# Reading an Antibody Interface on a Helix-Turn-Helix Protein, One Mutant at a Time

The target is a helix-turn-helix type 11 domain-containing protein from a marine sediment metagenome: MVTAVGSPVIAVLADLPHILGVGRENAMTGATLAARFGHRSDRAVRLAIRQLIDEGLPVASETTAPAGFFIANTQEEVDTYAKALRARLIEDAKRRRDFLRAAKQVKHPGQLPLI

The binder is an antibody Fv, a heavy and a light variable domain, and it starts as: VH: QVQLQQSGAELVKPGASVKLSCKASGYTFTDYQIYWVKQRPGQGLEWIGEIIPDNDRTNFNEKFKSKATLTVDKSSSTAYMQLSSLTSEDSAVYYCTRMTSTSYWGQGTLVTVSA VL: DIQMTQSPASLSVSVGETVTITCRASENVGSLLAWYQQKQGKSPQLLVYAASYLADGVPSRFSGSGSGTQYSLKINSLQSEDFGSYYCQHRFRPPITFGGGTKLEIK

Computed backbone of the complex, before any changes:
């Protein structure tokens, strides 16, 4: 609990759940949501969404039009977003593997052609 | 300054319909939902529904889904609520509001349903 | 739908007393709870948002607290202009709903 300061995130949290659209067809971009709070970036919106998910609000997102955030209200919408999250985990795992393979050269600094 | 100016009192007969208006000024109309709230004399507040002016999507309290129709006119920054098949139970003050951390309410429109 | 149970329904108190009004949600509302004051014949006015943040211009004798499903509005040193009705409202997910209200009468 943030007890000391009314942050930009608190103002967004106070209103975001009733501003978000319900269902995939009512998705709103982070930029659109941020503009409603007078913000230049969607950072506070993203932080608020993360906290709403922690509190039990099923906020999903979609990258194809209409893109953005929405409250999921069907099993299909839940499954689609869960699948997208899983795909991200898989890509991050591949990236970690490739990074560690590339970093083997760092363990032999005398042999690395560093510029 | 944000203002919500509502239409004047209505005296109507049972079975008729009435269309209430709520003109917004002082902000970008398409950025915020308009909510409608009912208050019968001496009673509490009931949420009727909301409309998102950007895309005309609505959410309703199930109790009012067949009673109320919500629309907007973006060119005049005006939200409308039509109440159909009026009965004495529909006699109330109806508010429009933009529910944000700063809260803006219209002045209310009294609807009286009388034979 | 999230149900808001507000208590007491009415209260008769004297100027200078301290009042506490409570609101219970049927499920977690994530501290996204507002309090409104409505004076007779007027539109509701926001007092508190996000459970504990005072709206602009609200006197410091008002305070909100709570989390999860249990919330309170406290009025210290009641003034004669504080009479009226008070409502809680959650804003956690649609549909937003109000408590049944508390009518505060000044003796």
């Amino acid at each position: 609990m943030v007890t000391a300061v009314g942050s930009p995130v608190i103002a967004v949290l106070a209103d975001l759940p009733h501003i978000l659209g319900v269902g995939r067809e009512n998705a709103m971009t982070g930029a659109t949501l941020a503009a409603r709070f007078g913000h230049r970036s969607d950072r506070a919106v993203r932080l608020a969404i993360r906290q709403l998910i922690d509190e039990g609000l099923p906020v999903a997102s979609e990258t194809t039009a209409p893109a953005g955030f929405f409250i999921a209200n069907t099993q299909e919408e839940v499954d689609t977003y869960a699948k997208a999250l899983r795909a991200r985990l898989i890509e991050d795992a591949k990236r970690r593997r490739d990074f560690l393979r590339a970093a083997k050269q760092v363990k032999h600094p005398g042999q690395l052609p560093l510029i | 300054q944000v203002q919500l100016q509502q239409s004047g009192a209505e005296l109507v007969k049972p079975g008729a319909s009435v269309k209430l208006s709520c003109k917004a000024s002082g902000y970008t109309f398409t950025d915020y939902q308009i909510y409608w709230v009912k208050q019968r004399p001496g009673q509490g507040l009931e949420w009727i529904g909301e409309i998102i002016p950007d895309n005309d999507r609505t959410n309703f309290n199930e109790k009012f889904k067949s009673k109320a129709t919500l629309t907007v006119d973006k060119s005049s920054s005006t939200a409308y609520m039509q109440l159909s098949s009026l009965t004495s139970e529909d006699s109330a003050v109806y508010y429009c509001t933009r529910m944000t951390s700063t809260s803006y309410w219209g002045q209310g429109t009294l609807v009286t349903v009388s034979a | 739908d999230i149900q808001m149970t507000q208590s007491p329904a009415s209260l008769s108190v004297s100027v200078g007393e301290t009042v506490t009004i409570t609101c219970r949600a049927s499920e977690n509302v994530g501290s996204l709870l507002a309090w409104y004051q409505q004076k007779q014949g007027k539109s509701p006015q926001l007092l508190v948002y996000a459970a504990s943040y005072l709206a602009d211009g609200v006197p410091s004798r008002f305070s909100g607290s709570g989390s999860g499903t249990q919330y309170s509005l406290k009025i210290n040193s009641l003034q004669s202009e504080d009479f009226g009705s008070y409502y809680c409202q959650h804003r956690f997910r649609p549909p937003i709903t109000f408590g049944g209200g508390t009518k505060l009468e000044i003796k």

Binder residues are numbered straight along each chain, not by an antibody numbering scheme. The structures and the rankings here are all computed, none measured, so read every effect on binding as a prediction.

The modelled site is mostly helical. Target residues I10, L13, D15, P17, H18, I19 and R36 lie in helices, N26, G56 and L57 in loops, and I71 in a strand. The heavy chain covers the polar side: Q33 and Y35 hydrogen-bond to the backbone of H18, and R57 lies against N26. The light chain takes the greasier side, with F92 against L52, E55, G56 and L57, and Y53 against I10. Light R91 forms a salt bridge with D15.

Each mutant below is compared with the template, meaning the best-ranked design so far.

## 1. Heavy N59->R / light Y53->R

Problem: Can two arginines serve at the rim of the site? Heavy N59, in CDR-H2, only grazes target V22. Light Y53, in CDR-L2, packs against I10.

Solution: The mutant ranks lower, and the template stays as it was. The model finds no pose it can trust, so there are no new contacts to read. One plausible factor is that arginine puts a charge where an aromatic ring had covered greasy I10, but the two mutations were made together and their effects can't be separated.

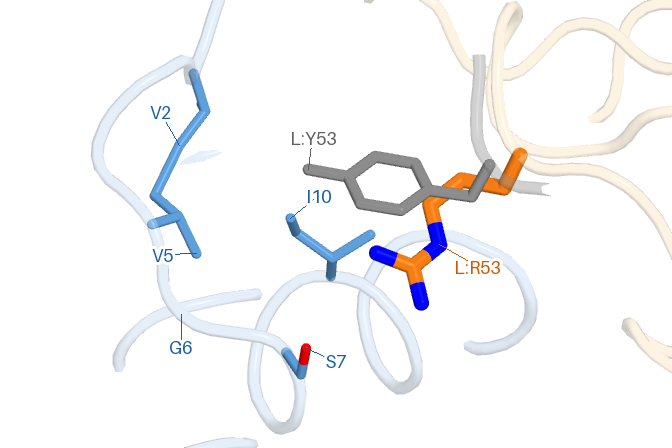
Light Y53->R with target residues V2, V5, G6, S7 and I10; the old side chain is gray, the new one orange and the target blue. These views use one predicted model apiece and draw its polar contacts as dashes; the text follows the consensus of the predictions, so the two can differ.

## 2. Heavy E50->Y / light R93->V

Problem: What if a charge is removed from each chain? Heavy E50, in CDR-H2, makes slight contact with H18. Light R93, in CDR-L3, lays its long side chain on L57.

Solution: Predicted binding is reduced, and neither mutation is kept. Again the modelled pose is not reliable. Valine is much shorter than arginine and may cover L57 less well, though the tyrosine could equally be to blame.

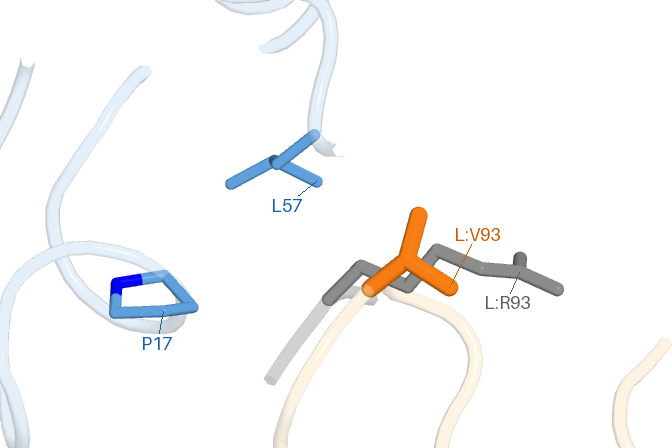
Light R93->V beside target residues P17 and L57.

## 3. Light Y53->F

Problem: Does Y53 need its hydroxyl? Phenylalanine keeps the ring that packs on I10 and drops only the OH.

Solution: The mutant ranks lower, so tyrosine remains in the template. The loss suggests that the ring alone is not enough and that the polar OH helps. The contacts don't show how, since the template has no hydrogen bond listed here and the mutant has no dependable pose.

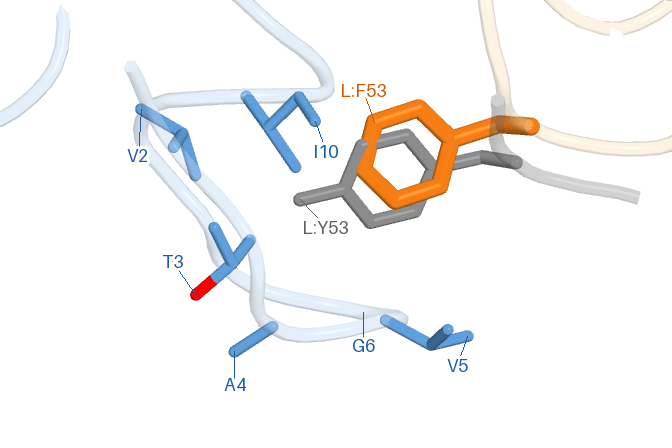
Light Y53->F with target residues V2, T3, A4, V5, G6 and I10.

## 4. Heavy R57->I

Problem: Would a greasy side chain do at heavy position 57? The arginine there, in CDR-H2, packs against N26 in a target loop.

Solution: Predicted binding is reduced, and R57 stays. No convincing pose emerges for the mutant. A likely reason is that isoleucine gives up arginine's length and charge beside a polar asparagine.

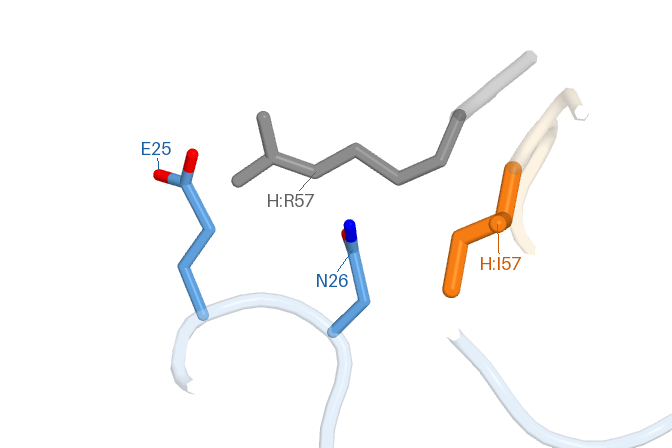
Heavy R57->I near target residues E25 and N26.

## 5. Heavy T100->R

Problem: What does a long, positive side chain do in the middle of CDR-H3? Heavy T100 is small and only brushes against D15.

Solution: The mutant ranks far higher and becomes the new template. In the model, R100 packs on D15 and I19 and hydrogen-bonds to the backbone of R36. Elsewhere, heavy D54 gains a salt bridge with R36. The likely reason is reach plus charge: arginine is long enough to touch several residues, and its positive charge suits acidic D15.

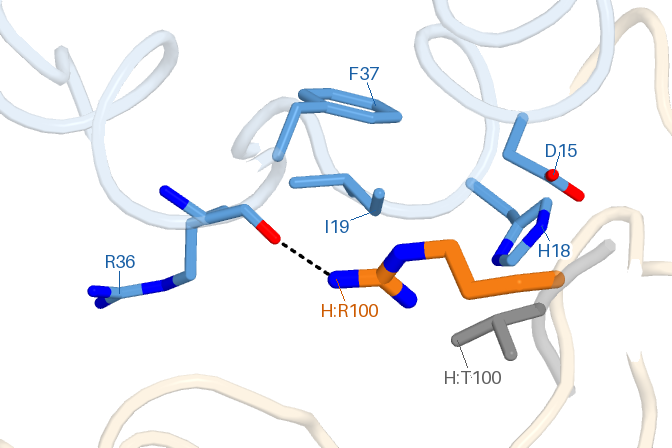
Heavy T100->R with target residues D15, H18, I19, R36 and F37.

## 6. Light F92->P

Problem: How much depends on the aromatic ring of light F92? In CDR-L3, it packs on L52, E55, G56 and L57.

Solution: The mutant ranks far lower, and the template keeps its phenylalanine. The model no longer commits to a pose. Proline is smaller and has no aromatic ring, so it probably leaves much of this surface uncovered.

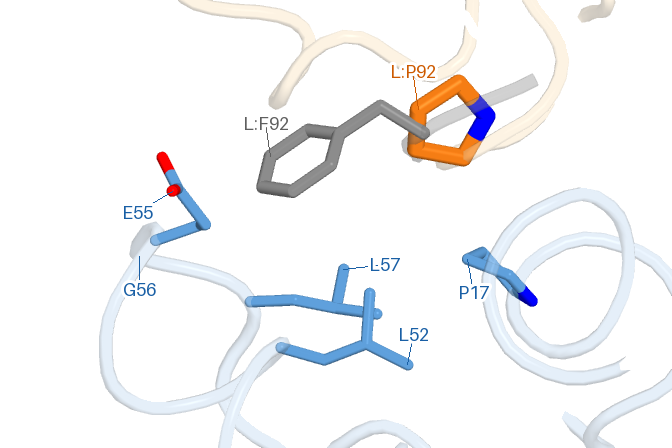
Light F92->P, laid onto the earlier design's pose, with target residues P17, L52, E55, G56 and L57.

## 7. Heavy D31->Y / heavy Y32->S

Problem: Can the tyrosine move one place along CDR-H1? In the current template, D31 lightly touches A35 and R36, and Y32 lightly touches R36.

Solution: Predicted binding is reduced, and both original residues stay. Y31 touches the same two residues just as lightly, while S32 has no lasting contact. Heavy R100 gains a salt bridge with D15 and the backbone of light R91 a hydrogen bond to H18, but heavy Y35 loses its hydrogen bond to H18. This mix doesn't clearly explain the result.

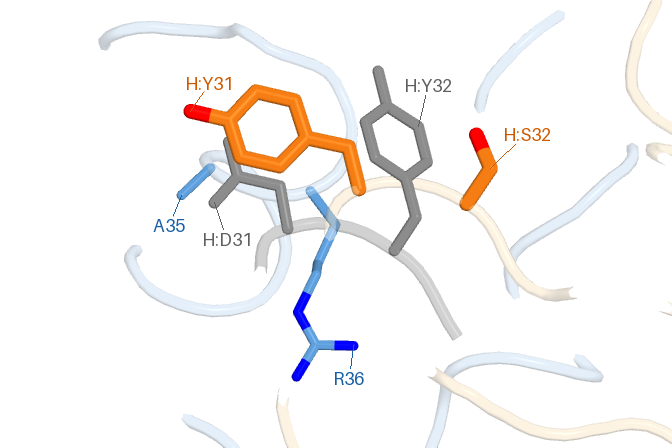
Heavy D31->Y / heavy Y32->S near target residues A35 and R36.

## 8. Heavy D31->S / light L32->V

Problem: What happens when both CDR1 loops carry smaller side chains? Heavy D31 still only skims A35 and R36. Light L32 packs on L13 and P17.

Solution: The mutant ranks higher, and both mutations enter the template. S31 keeps a light touch on R36, while V32 now packs on A14. Valine is still greasy, so it remains suited to this patch, but the contacts don't account for the gain, nor do they show which mutation provides it.

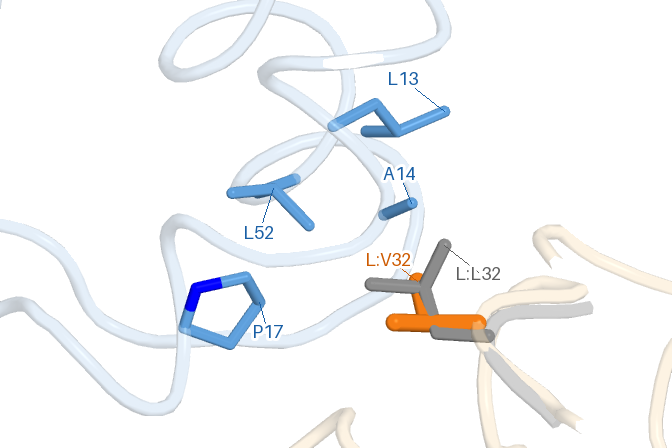
Light L32->V with target residues L13, A14, P17 and L52.

## 9. Heavy Q33->N / heavy D54->M

Problem: Can the heavy chain manage with a shorter amide and one acid fewer? The side chain of Q33, in CDR-H1, hydrogen-bonds to the backbone of H18 and packs on I19. D54, in CDR-H2, sits near R36.

Solution: Predicted binding is much reduced, and the template is unchanged. The whole pose shifts: N33 now only skims R36, M54 has no stable contact, and heavy R57, light Y53 and light F92 each lose packing. Asparagine may be too short to do glutamine's job, and methionine has no charge to offer R36. The pair can't be untangled.

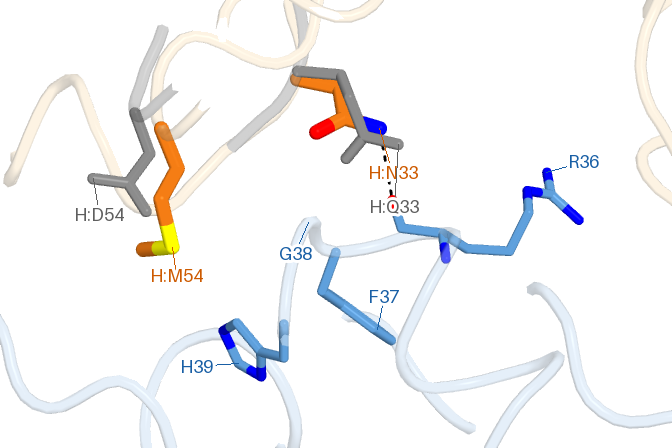
Heavy Q33->N / heavy D54->M, with the old binder laid onto the new pose, near target residues R36, F37, G38 and H39.

## 10. Light Y53->L

Problem: Would a greasy side chain without a ring work at light position 53? In the current template, Y53 packs on A4, G6 and I10.

Solution: The mutant ranks far lower, and Y53 is retained. L53 still packs on I10 but loses A4 and G6, and heavy Q33 no longer packs on I19. Leucine is smaller than tyrosine and lacks both ring and hydroxyl, which probably explains the thinner coverage.

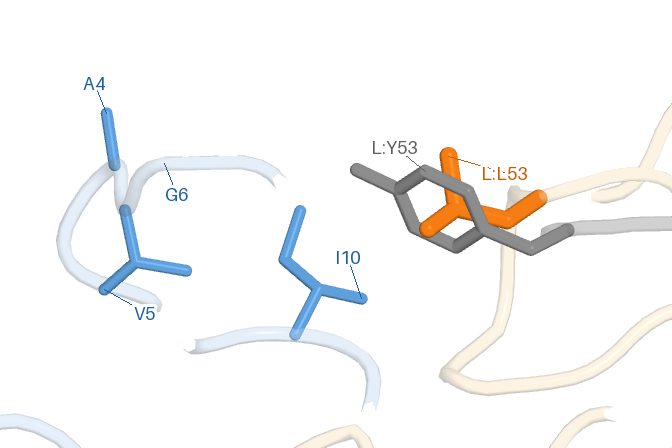
Light Y53->L with target residues A4, V5, G6 and I10.

## 11. Heavy I52->D

Problem: What if a greasy residue near R36 becomes an acid? Heavy I52, in CDR-H2, makes only marginal contact with that arginine.

Solution: Predicted binding is improved, and D52 joins the template. The new aspartate forms a salt bridge with R36. Opposite charges are the natural explanation: isoleucine had little to offer a charged neighbour.

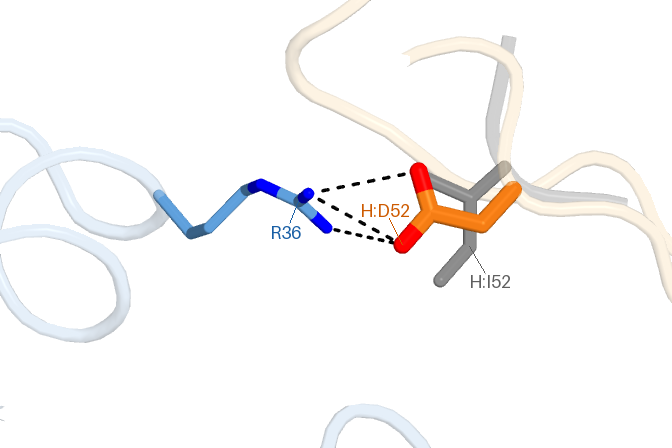
Heavy I52->D facing target residue R36.

## 12. Light F92->D

Problem: Could light position 92 take an acid? The phenylalanine still packs on L52, E55, G56 and L57.

Solution: The mutant ranks far lower, and F92 stays in place. Its pose can't be relied on. Aspartate is small and has no ring, and it also brings a negative charge to a surface that includes two leucines and acidic E55, so a poor fit is unsurprising.

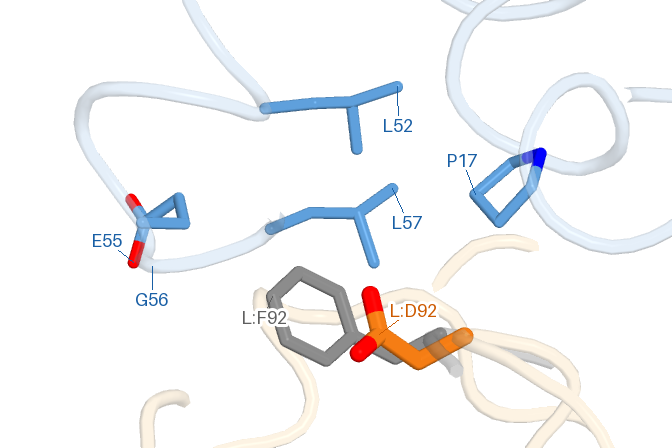
Light F92->D, laid onto the earlier design's pose, with target residues P17, L52, E55, G56 and L57.

## 13. Heavy Q33->N / light A50->L

Problem: Does the shorter amide at heavy position 33 fare differently alongside a larger greasy residue in CDR-L2? Q33 hydrogen-bonds to the backbone of H18 and packs on I19. Light A50 has only faint contact with I10 and A14.

Solution: Predicted binding is much reduced, and neither mutation is adopted. The model gives no trustworthy pose. Asparagine's shorter reach is a reasonable suspect, but leucine's extra bulk at position 50 could also be at fault.

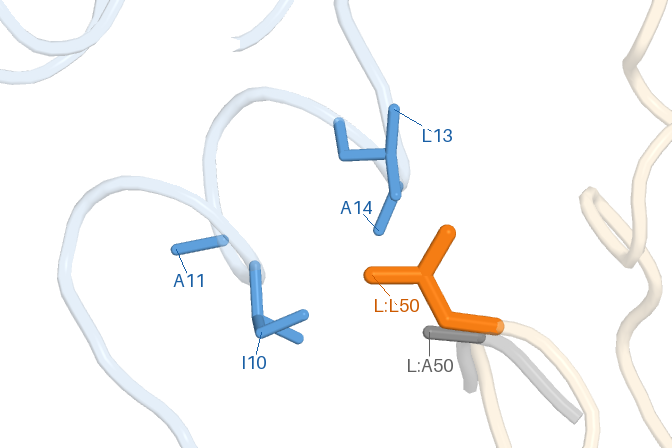
Light A50->L, laid onto the earlier design's pose, with target residues I10, A11, L13 and A14.

## 14. Heavy R57->N / light R91->N

Problem: Can two arginines become asparagines? Heavy R57 hydrogen-bonds to the backbone of I19 and packs on N26. Light R91, in CDR-L3, forms a salt bridge with D15 and packs on H18.

Solution: The mutant ranks far lower, and both arginines remain. No pose stands out as credible. Asparagine is polar but short and uncharged, so it can't form R91's salt bridge with D15. How much each change costs is unknown.

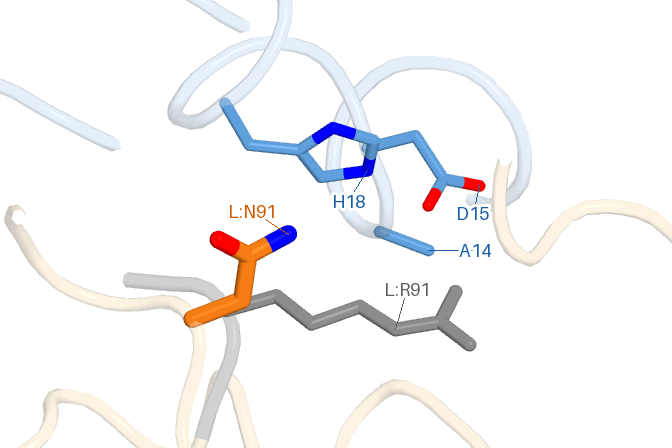
Light R91->N, laid onto the earlier design's pose, with target residues A14, D15 and H18.

## 15. Light F92->L

Problem: Is greasiness alone enough at light position 92? Leucine keeps that character but drops the ring that packs on L52, E55, G56 and L57.

Solution: Predicted binding is much reduced, and the template is unchanged. L92 packs only on E55. Heavy Q33 gains a hydrogen bond to the backbone of I19 and heavy S101 one to D15, but light N28 loses its hydrogen bonds to E55 and V32 its packing on A14. Leucine's smaller, non-aromatic side chain probably can't cover the same surface.

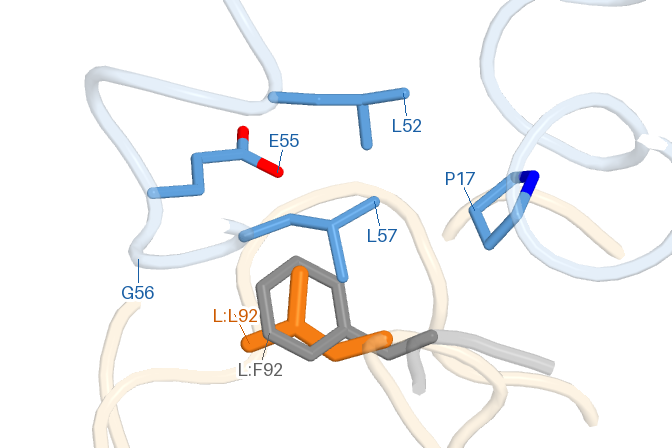
Light F92->L with target residues P17, L52, E55, G56 and L57.

## The best design

The best-ranked design is the template from mutant 11, carrying heavy D31->S, I52->D and T100->R with light L32->V. It is predicted to rank far above the starting design, and its sequence is: VH: QVQLQQSGAELVKPGASVKLSCKASGYTFTSYQIYWVKQRPGQGLEWIGEIDPDNDRTNFNEKFKSKATLTVDKSSSTAYMQLSSLTSEDSAVYYCTRMRSTSYWGQGTLVTVSA VL: DIQMTQSPASLSVSVGETVTITCRASENVGSVLAWYQQKQGKSPQLLVYAASYLADGVPSRFSGSGSGTQYSLKINSLQSEDFGSYYCQHRFRPPITFGGGTKLEIK

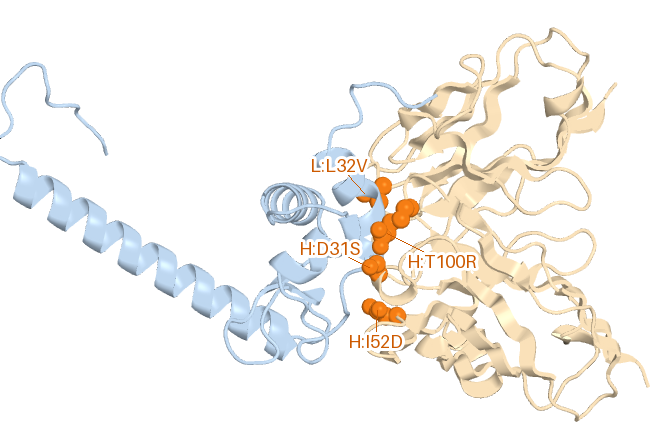
The whole final complex, target pale blue and binder pale orange, with the side chains that differ from the start as orange spheres.

## What this target wants from a binder

The predictions favor matching charge with charge. Target R36 calls for acids, and heavy D52 and D54 both form salt bridges with it in the final model. Target D15 calls for long, positive side chains: heavy R100 packs on it, and light R91 forms a salt bridge with it.

Light position 92 wants a large aromatic residue. Proline, aspartate and leucine all rank far lower there, so neither small size nor greasiness alone will do. Light position 53 favors tyrosine itself: phenylalanine and leucine each rank lower, as does arginine, though that one was tested only with a second change.

Heavy position 57 favors arginine over isoleucine, and probably over asparagine. Heavy position 33 appears to need glutamine's length, since both mutants with asparagine do badly, but each carried another mutation. Heavy Y35, whose contacts center on H18, and light N28, which hydrogen-bonds to E55, look useful but were never varied.

What to avoid, then, is trimming the aromatic residues on the light chain, or swapping the long arginines at the interface for shorter, uncharged residues. Light position 32 tolerates valine, at least alongside serine at heavy position 31.